# Reshaping a minibinder against a HigA antidote protein

The target is a HigA family addiction module antidote protein from Alphaproteobacteria, possibly a single domain of it. All structures here are models, and every effect on binding is predicted from them rather than measured.

Target sequence: MTRITTHPGEILKEEFLVPMELSARQLALAIDIPANRITEILRGRRSVTADTALRLARYFNTSAEFWMNLQVAHDLSKAAAESKKELKRIKPAV

Starting design: MSEKEREELEEAIKRAAKPGQGPLVPALSELIEKEAHDPEYRAKFYEAVEYARKNVKSPKRRERLDHVRDVFEALLRELERKNR

The 84-residue binder docks mainly through helix 4. Its H67 lies against target T6, E10, I11 and E14, hydrogen-bonding to E10 and E15. Binder D70 forms a salt bridge with target R3 and hydrogen-bonds to T6. Binder V71, A74 and L75 cover a hydrophobic patch made of target I11, F66 and L70. From helix 2, binder L24 meets target E15, and V25 meets target F16 and F66.

Each step mutates the working design, the best so far, and is compared with it. Mutations always refer to the binder.

## 1. D66S, R69Q, R81I

This variant is predicted to bind about equally well. Position 66 trades its salt bridge with target R3 for a backbone hydrogen bond. Q69 replaces a positive charge near that arginine with a hydrogen bond, while I81 gives up the salt bridge to target E65. Gains and losses may cancel, and nothing is kept.

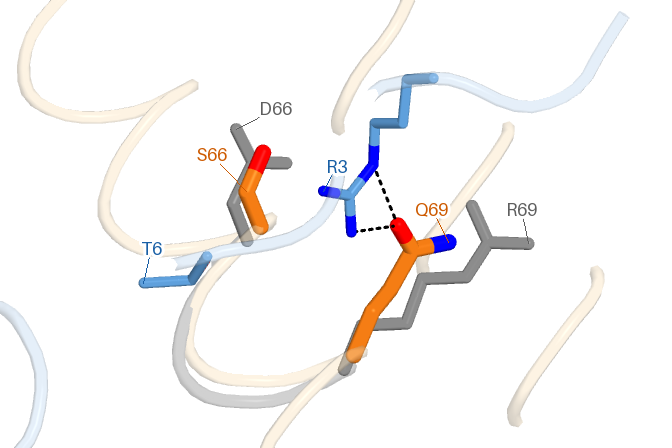
D66S and R69Q beside target R3 and T6, with old side chains gray, new ones orange and target residues blue. Throughout, dashed lines are the polar contacts of just the one model drawn; the text counts only contacts that most of the models share.

## 2. D66S, A74H

Under these mutations, predicted affinity drops sharply, and the model cannot place the binder reliably. A74 normally nestles against target F66 and L70, where a bulky, polar histidine may not fit. D66S was tolerated in step 1, so suspicion falls on A74H. Both are dropped.

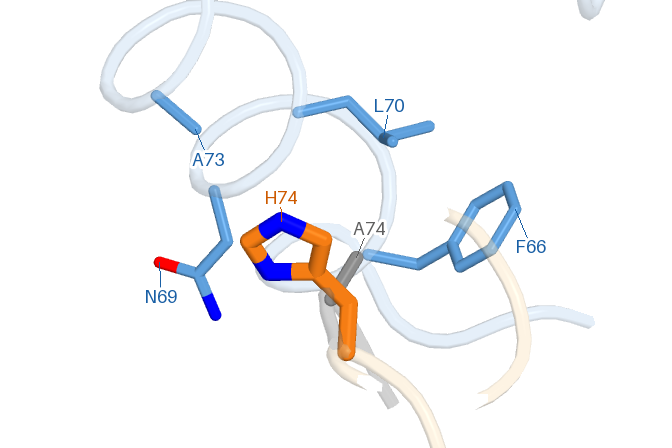
A74H with target F66, N69, L70 and A73.

## 3. E78Q, R81I

Modelled binding remains comparable. Q78 preserves the glutamate's hydrogen bond to target S63, an interaction that needs no charge. I81 again loses hold of target E65, suggesting that this salt bridge contributes little. The working design is unchanged.

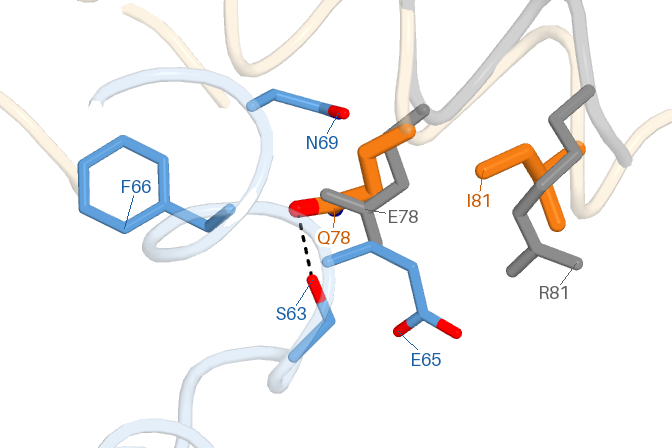
E78Q and R81I near target S63, E65, F66 and N69.

## 4. E63K, A74G, E78M

This variant is expected to bind far worse. K63 gains salt bridges to target E10 and E14, but G74 has no side chain to cover target F66 and L70. M78 touches target S63 without hydrogen-bonding, and binder R81 lets go of target E65. The losses plausibly outweigh the new charge pairing, and the set is discarded.

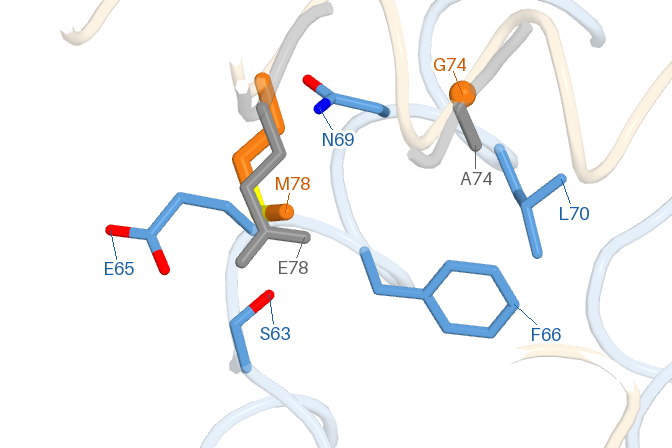
E78M and A74G with target S63, E65, F66, N69 and L70.

## 5. E63K, D66F

Here predicted affinity goes up. E63 placed a negative charge near target E10, whereas K63 forms a salt bridge with target E14. The new phenylalanine gives up a salt bridge but still lies against target R3, and aromatic rings generally pair well with arginine. Either change could be responsible, and both enter the working design.

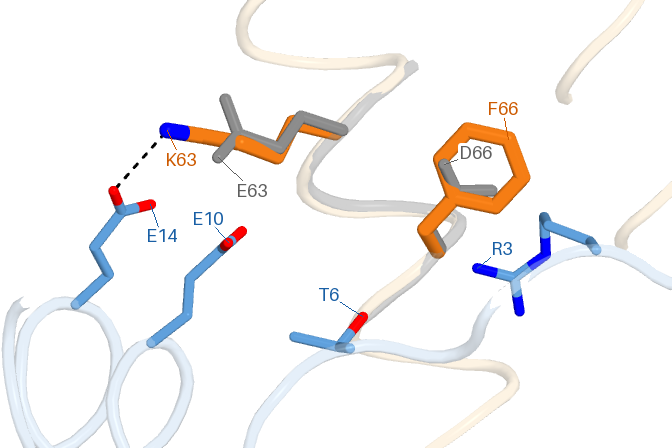
D66F and E63K with target R3, T6, E10 and E14.

## 6. L24K, H67W

Modelled binding deteriorates severely, leaving no trustworthy docked arrangement. H67 fits among target T6, E10, I11, E14 and E15, and tryptophan's double ring may be too large there. Lysine might seem a good partner for target E15, which L24 touches, but its effect cannot be separated. Neither is kept.

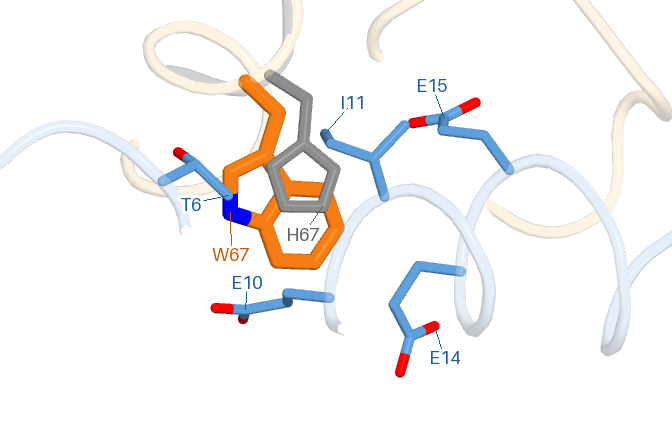
H67W among target T6, E10, I11, E14 and E15.

## 7. R64Y, D70K

This variant is predicted to bind far worse, and its placement is uncertain. R64Y removes the charge that paired with target E15. D70K swaps the acid that held target R3 and T6 for a positive side chain, which would be expected to repel the arginine. Both are rejected.

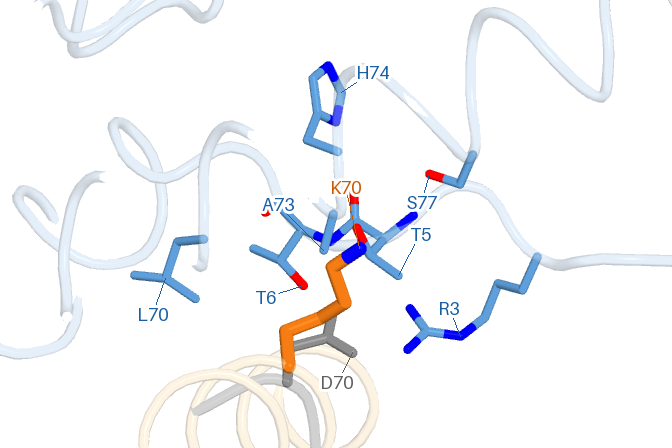
D70K, laid onto the earlier design's pose, with target R3, T5, T6, L70, A73, H74 and S77.

## 8. V25F, H67Y, R77A

With these three mutations, predicted affinity falls steeply. F25 extends the valine's contacts to target T62. Y67 keeps the hydrogen bond to target E15 but loses target T6 and E10. Position 77 only grazes target N69, before and after. The looser fit at 67 may matter, but no single cause is established, and the working design stands.

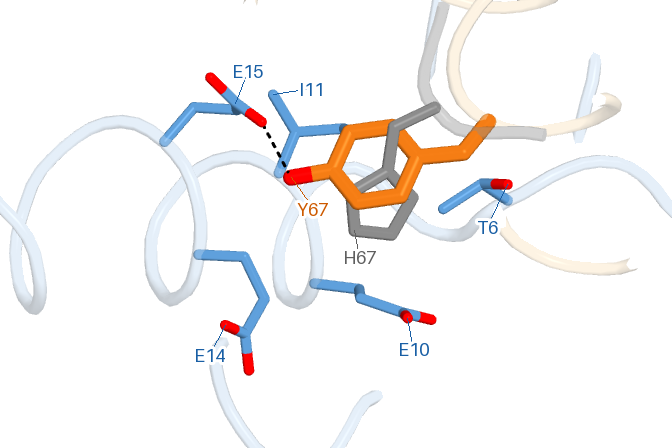
H67Y with target T6, E10, I11, E14 and E15.

## 9. V25F, V71I

Modelled binding improves. F25 retains target F16 and F66 and adds T62, while I71 brings an extra carbon to the same target I11 and F66 that valine touched. Fuller coverage of the hydrophobic patch is a likely explanation, though the credit cannot be divided. Both are carried forward.

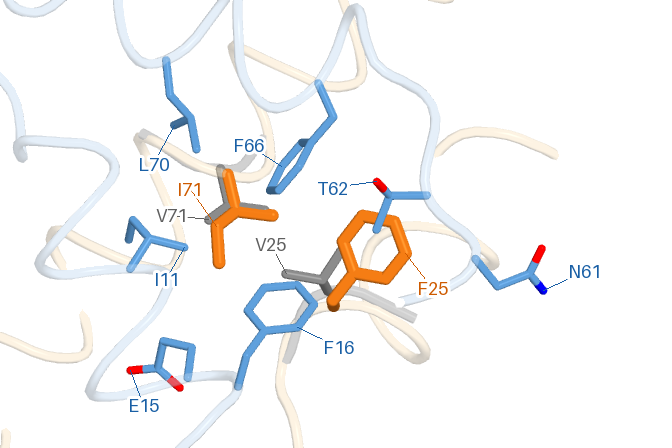
V25F and V71I with target I11, E15, F16, N61, T62, F66 and L70.

## 10. A36G, H67Y

This variant is expected to bind about as well as the working design. Loop position 36 makes no lasting target contact either way. Y67 now keeps all of histidine's neighbours and the hydrogen bond to target E10, losing the one to E15. Binder K63 switches from target E14 to E10. Tyrosine can apparently fit here, but neither mutation is adopted.

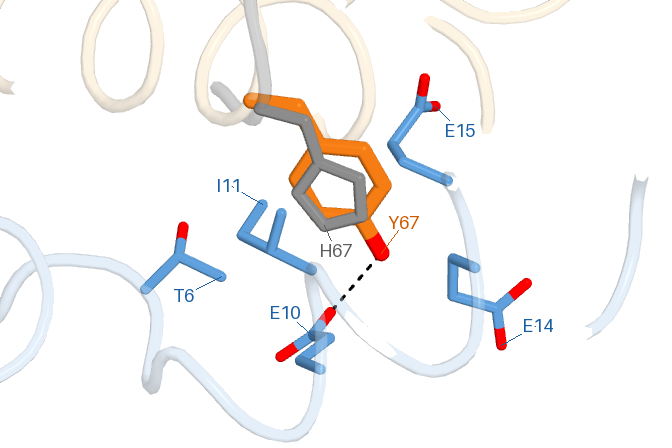
H67Y beside target T6, E10, I11, E14 and E15.

## 11. F66L, A74F

Under this pair, predicted affinity goes down heavily. L66 merely brushes target R3, where the ring had rested. F74 touches target N69, L70 and A73, but loses target F66 and the backbone hydrogen bond to N69. Binder L75 also leaves target F66, suggesting that the large ring wedges the helix away. Both are dropped.

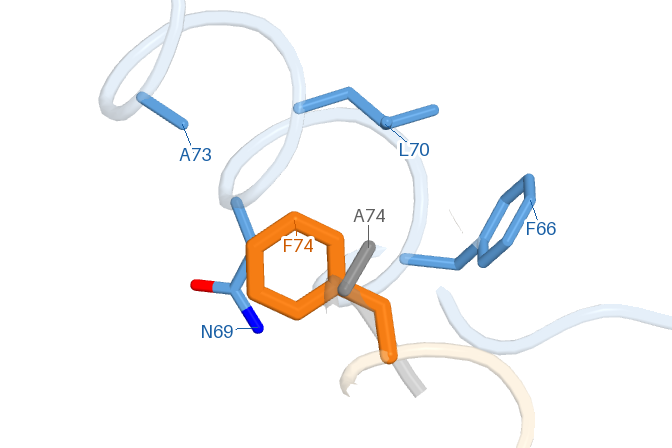
A74F against target F66, N69, L70 and A73.

## 12. S58D, H67Y, R69H

Modelled binding stays comparable. Loop position 58 has no stable target contact, and Y67 sits as in step 10. H69 eases the charge opposition with target R3 but hardly reaches it. As in step 1, replacing R69 brings no evident net benefit, and nothing is kept.

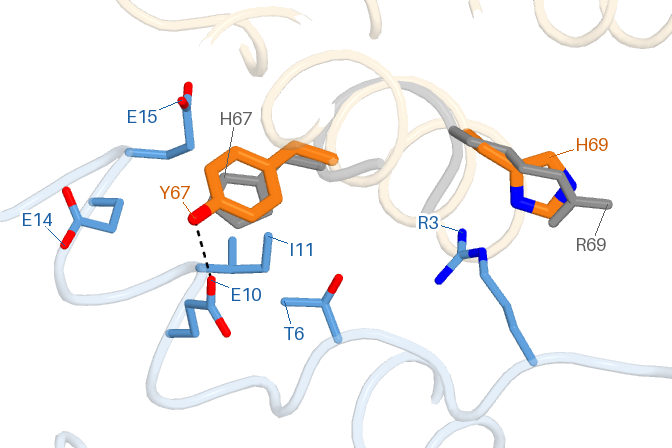
H67Y and R69H with target R3, T6, E10, I11, E14 and E15.

## 13. H67Y, R77A

This variant is predicted to bind worse. Y67 makes the same contacts as in steps 10 and 12, where it was tolerated, which points toward R77A. Yet arginine and alanine both only skim target N69, so the contacts do not explain the decline. The pair is discarded.

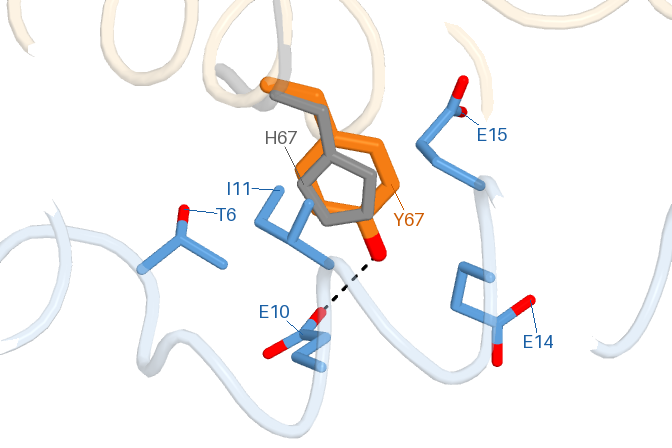
H67Y surrounded by target T6, E10, I11, E14 and E15.

## 14. D70T, E78D

With this pair, predicted affinity drops sharply. T70 touches target I11 but abandons the salt bridge to target R3, the contact with T5 and the hydrogen bonds to T6. The shorter D78 still hydrogen-bonds to target S63, with its charge near target E65. Losing the D70 network seems the larger cost. Neither is kept.

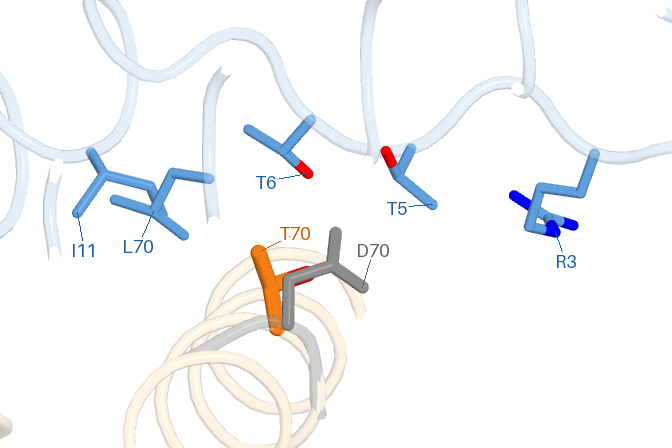
D70T with target R3, T5, T6, I11 and L70.

## 15. L31T, S58D, L79Y

Modelled binding improves. These positions lie in helix 2, a loop and helix 4, respectively, and none makes sustained target contact before or after. Binder R64 now rests against target E15, while binder E78 comes near the similarly charged target E65. An indirect shift is possible, but the contacts give no clear explanation. All three join the working design.

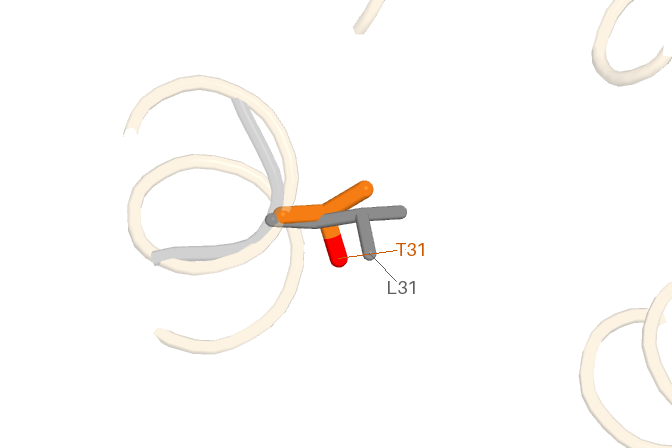
L31T, with no target residue close enough to be drawn.

## 16. K63Y, E78R, R81Y

This variant is expected to bind far worse. R78 gains a salt bridge to target E65 but loses the hydrogen bond to target S63, and Y81 disengages. Y63 exchanges the salt bridge with target E14 for a hydrogen bond to E10. Binder H67 also loses target E14 and its hydrogen bond to E15, so the damage may extend across the acidic patch. The set is rejected.

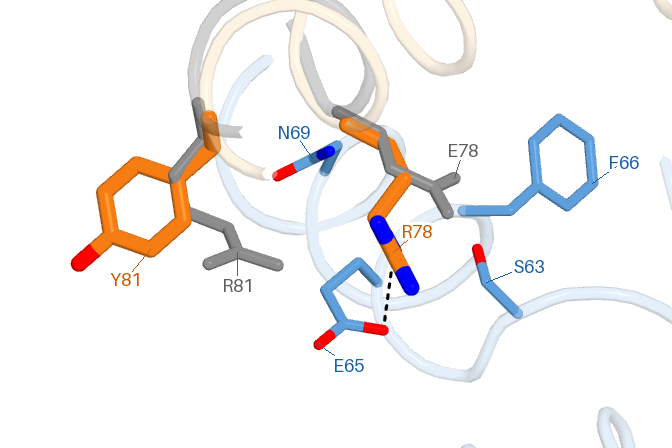
E78R and R81Y near target S63, E65, F66 and N69.

## What this target wants

The best design comes from step 15 and carries V25F, L31T, S58D, E63K, D66F, V71I and L79Y. It is predicted to bind far better than the start, with a confidently modelled interface.

Final design: MSEKEREELEEAIKRAAKPGQGPLFPALSETIEKEAHDPEYRAKFYEAVEYARKNVKDPKRRKRLFHVRDIFEALLREYERKNR

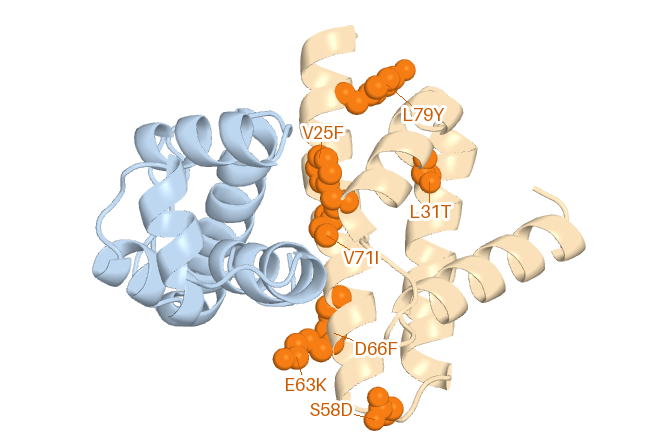
The final complex, with the target pale blue, the binder pale orange and side chains that differ from the start as orange spheres.

The predictions favor covering target I11, F16, F66 and L70 with hydrophobic side chains: binder F25, I71, A74 and L75. Position 74 appears to need alanine's size, since variants containing glycine, histidine or phenylalanine there all fared far worse.

Facing target E10, E14 and E15, they favor positive residues at binder 63 and 64 and a hydrogen-bonding ring at 67. Histidine suits that position, and tyrosine is sometimes tolerated. At target R3 and T6, they favor aspartate at binder 70, with phenylalanine at 66 alongside. Binder 78 seems best served by glutamate or glutamine bonding to target S63, while 69 and 81 look more forgiving.

The predictions argue against replacing D70, resizing A74, putting tryptophan at 67 or trimming R77 to alanine. Each of these lessons is an inference, because every mutation was tried in combination with others.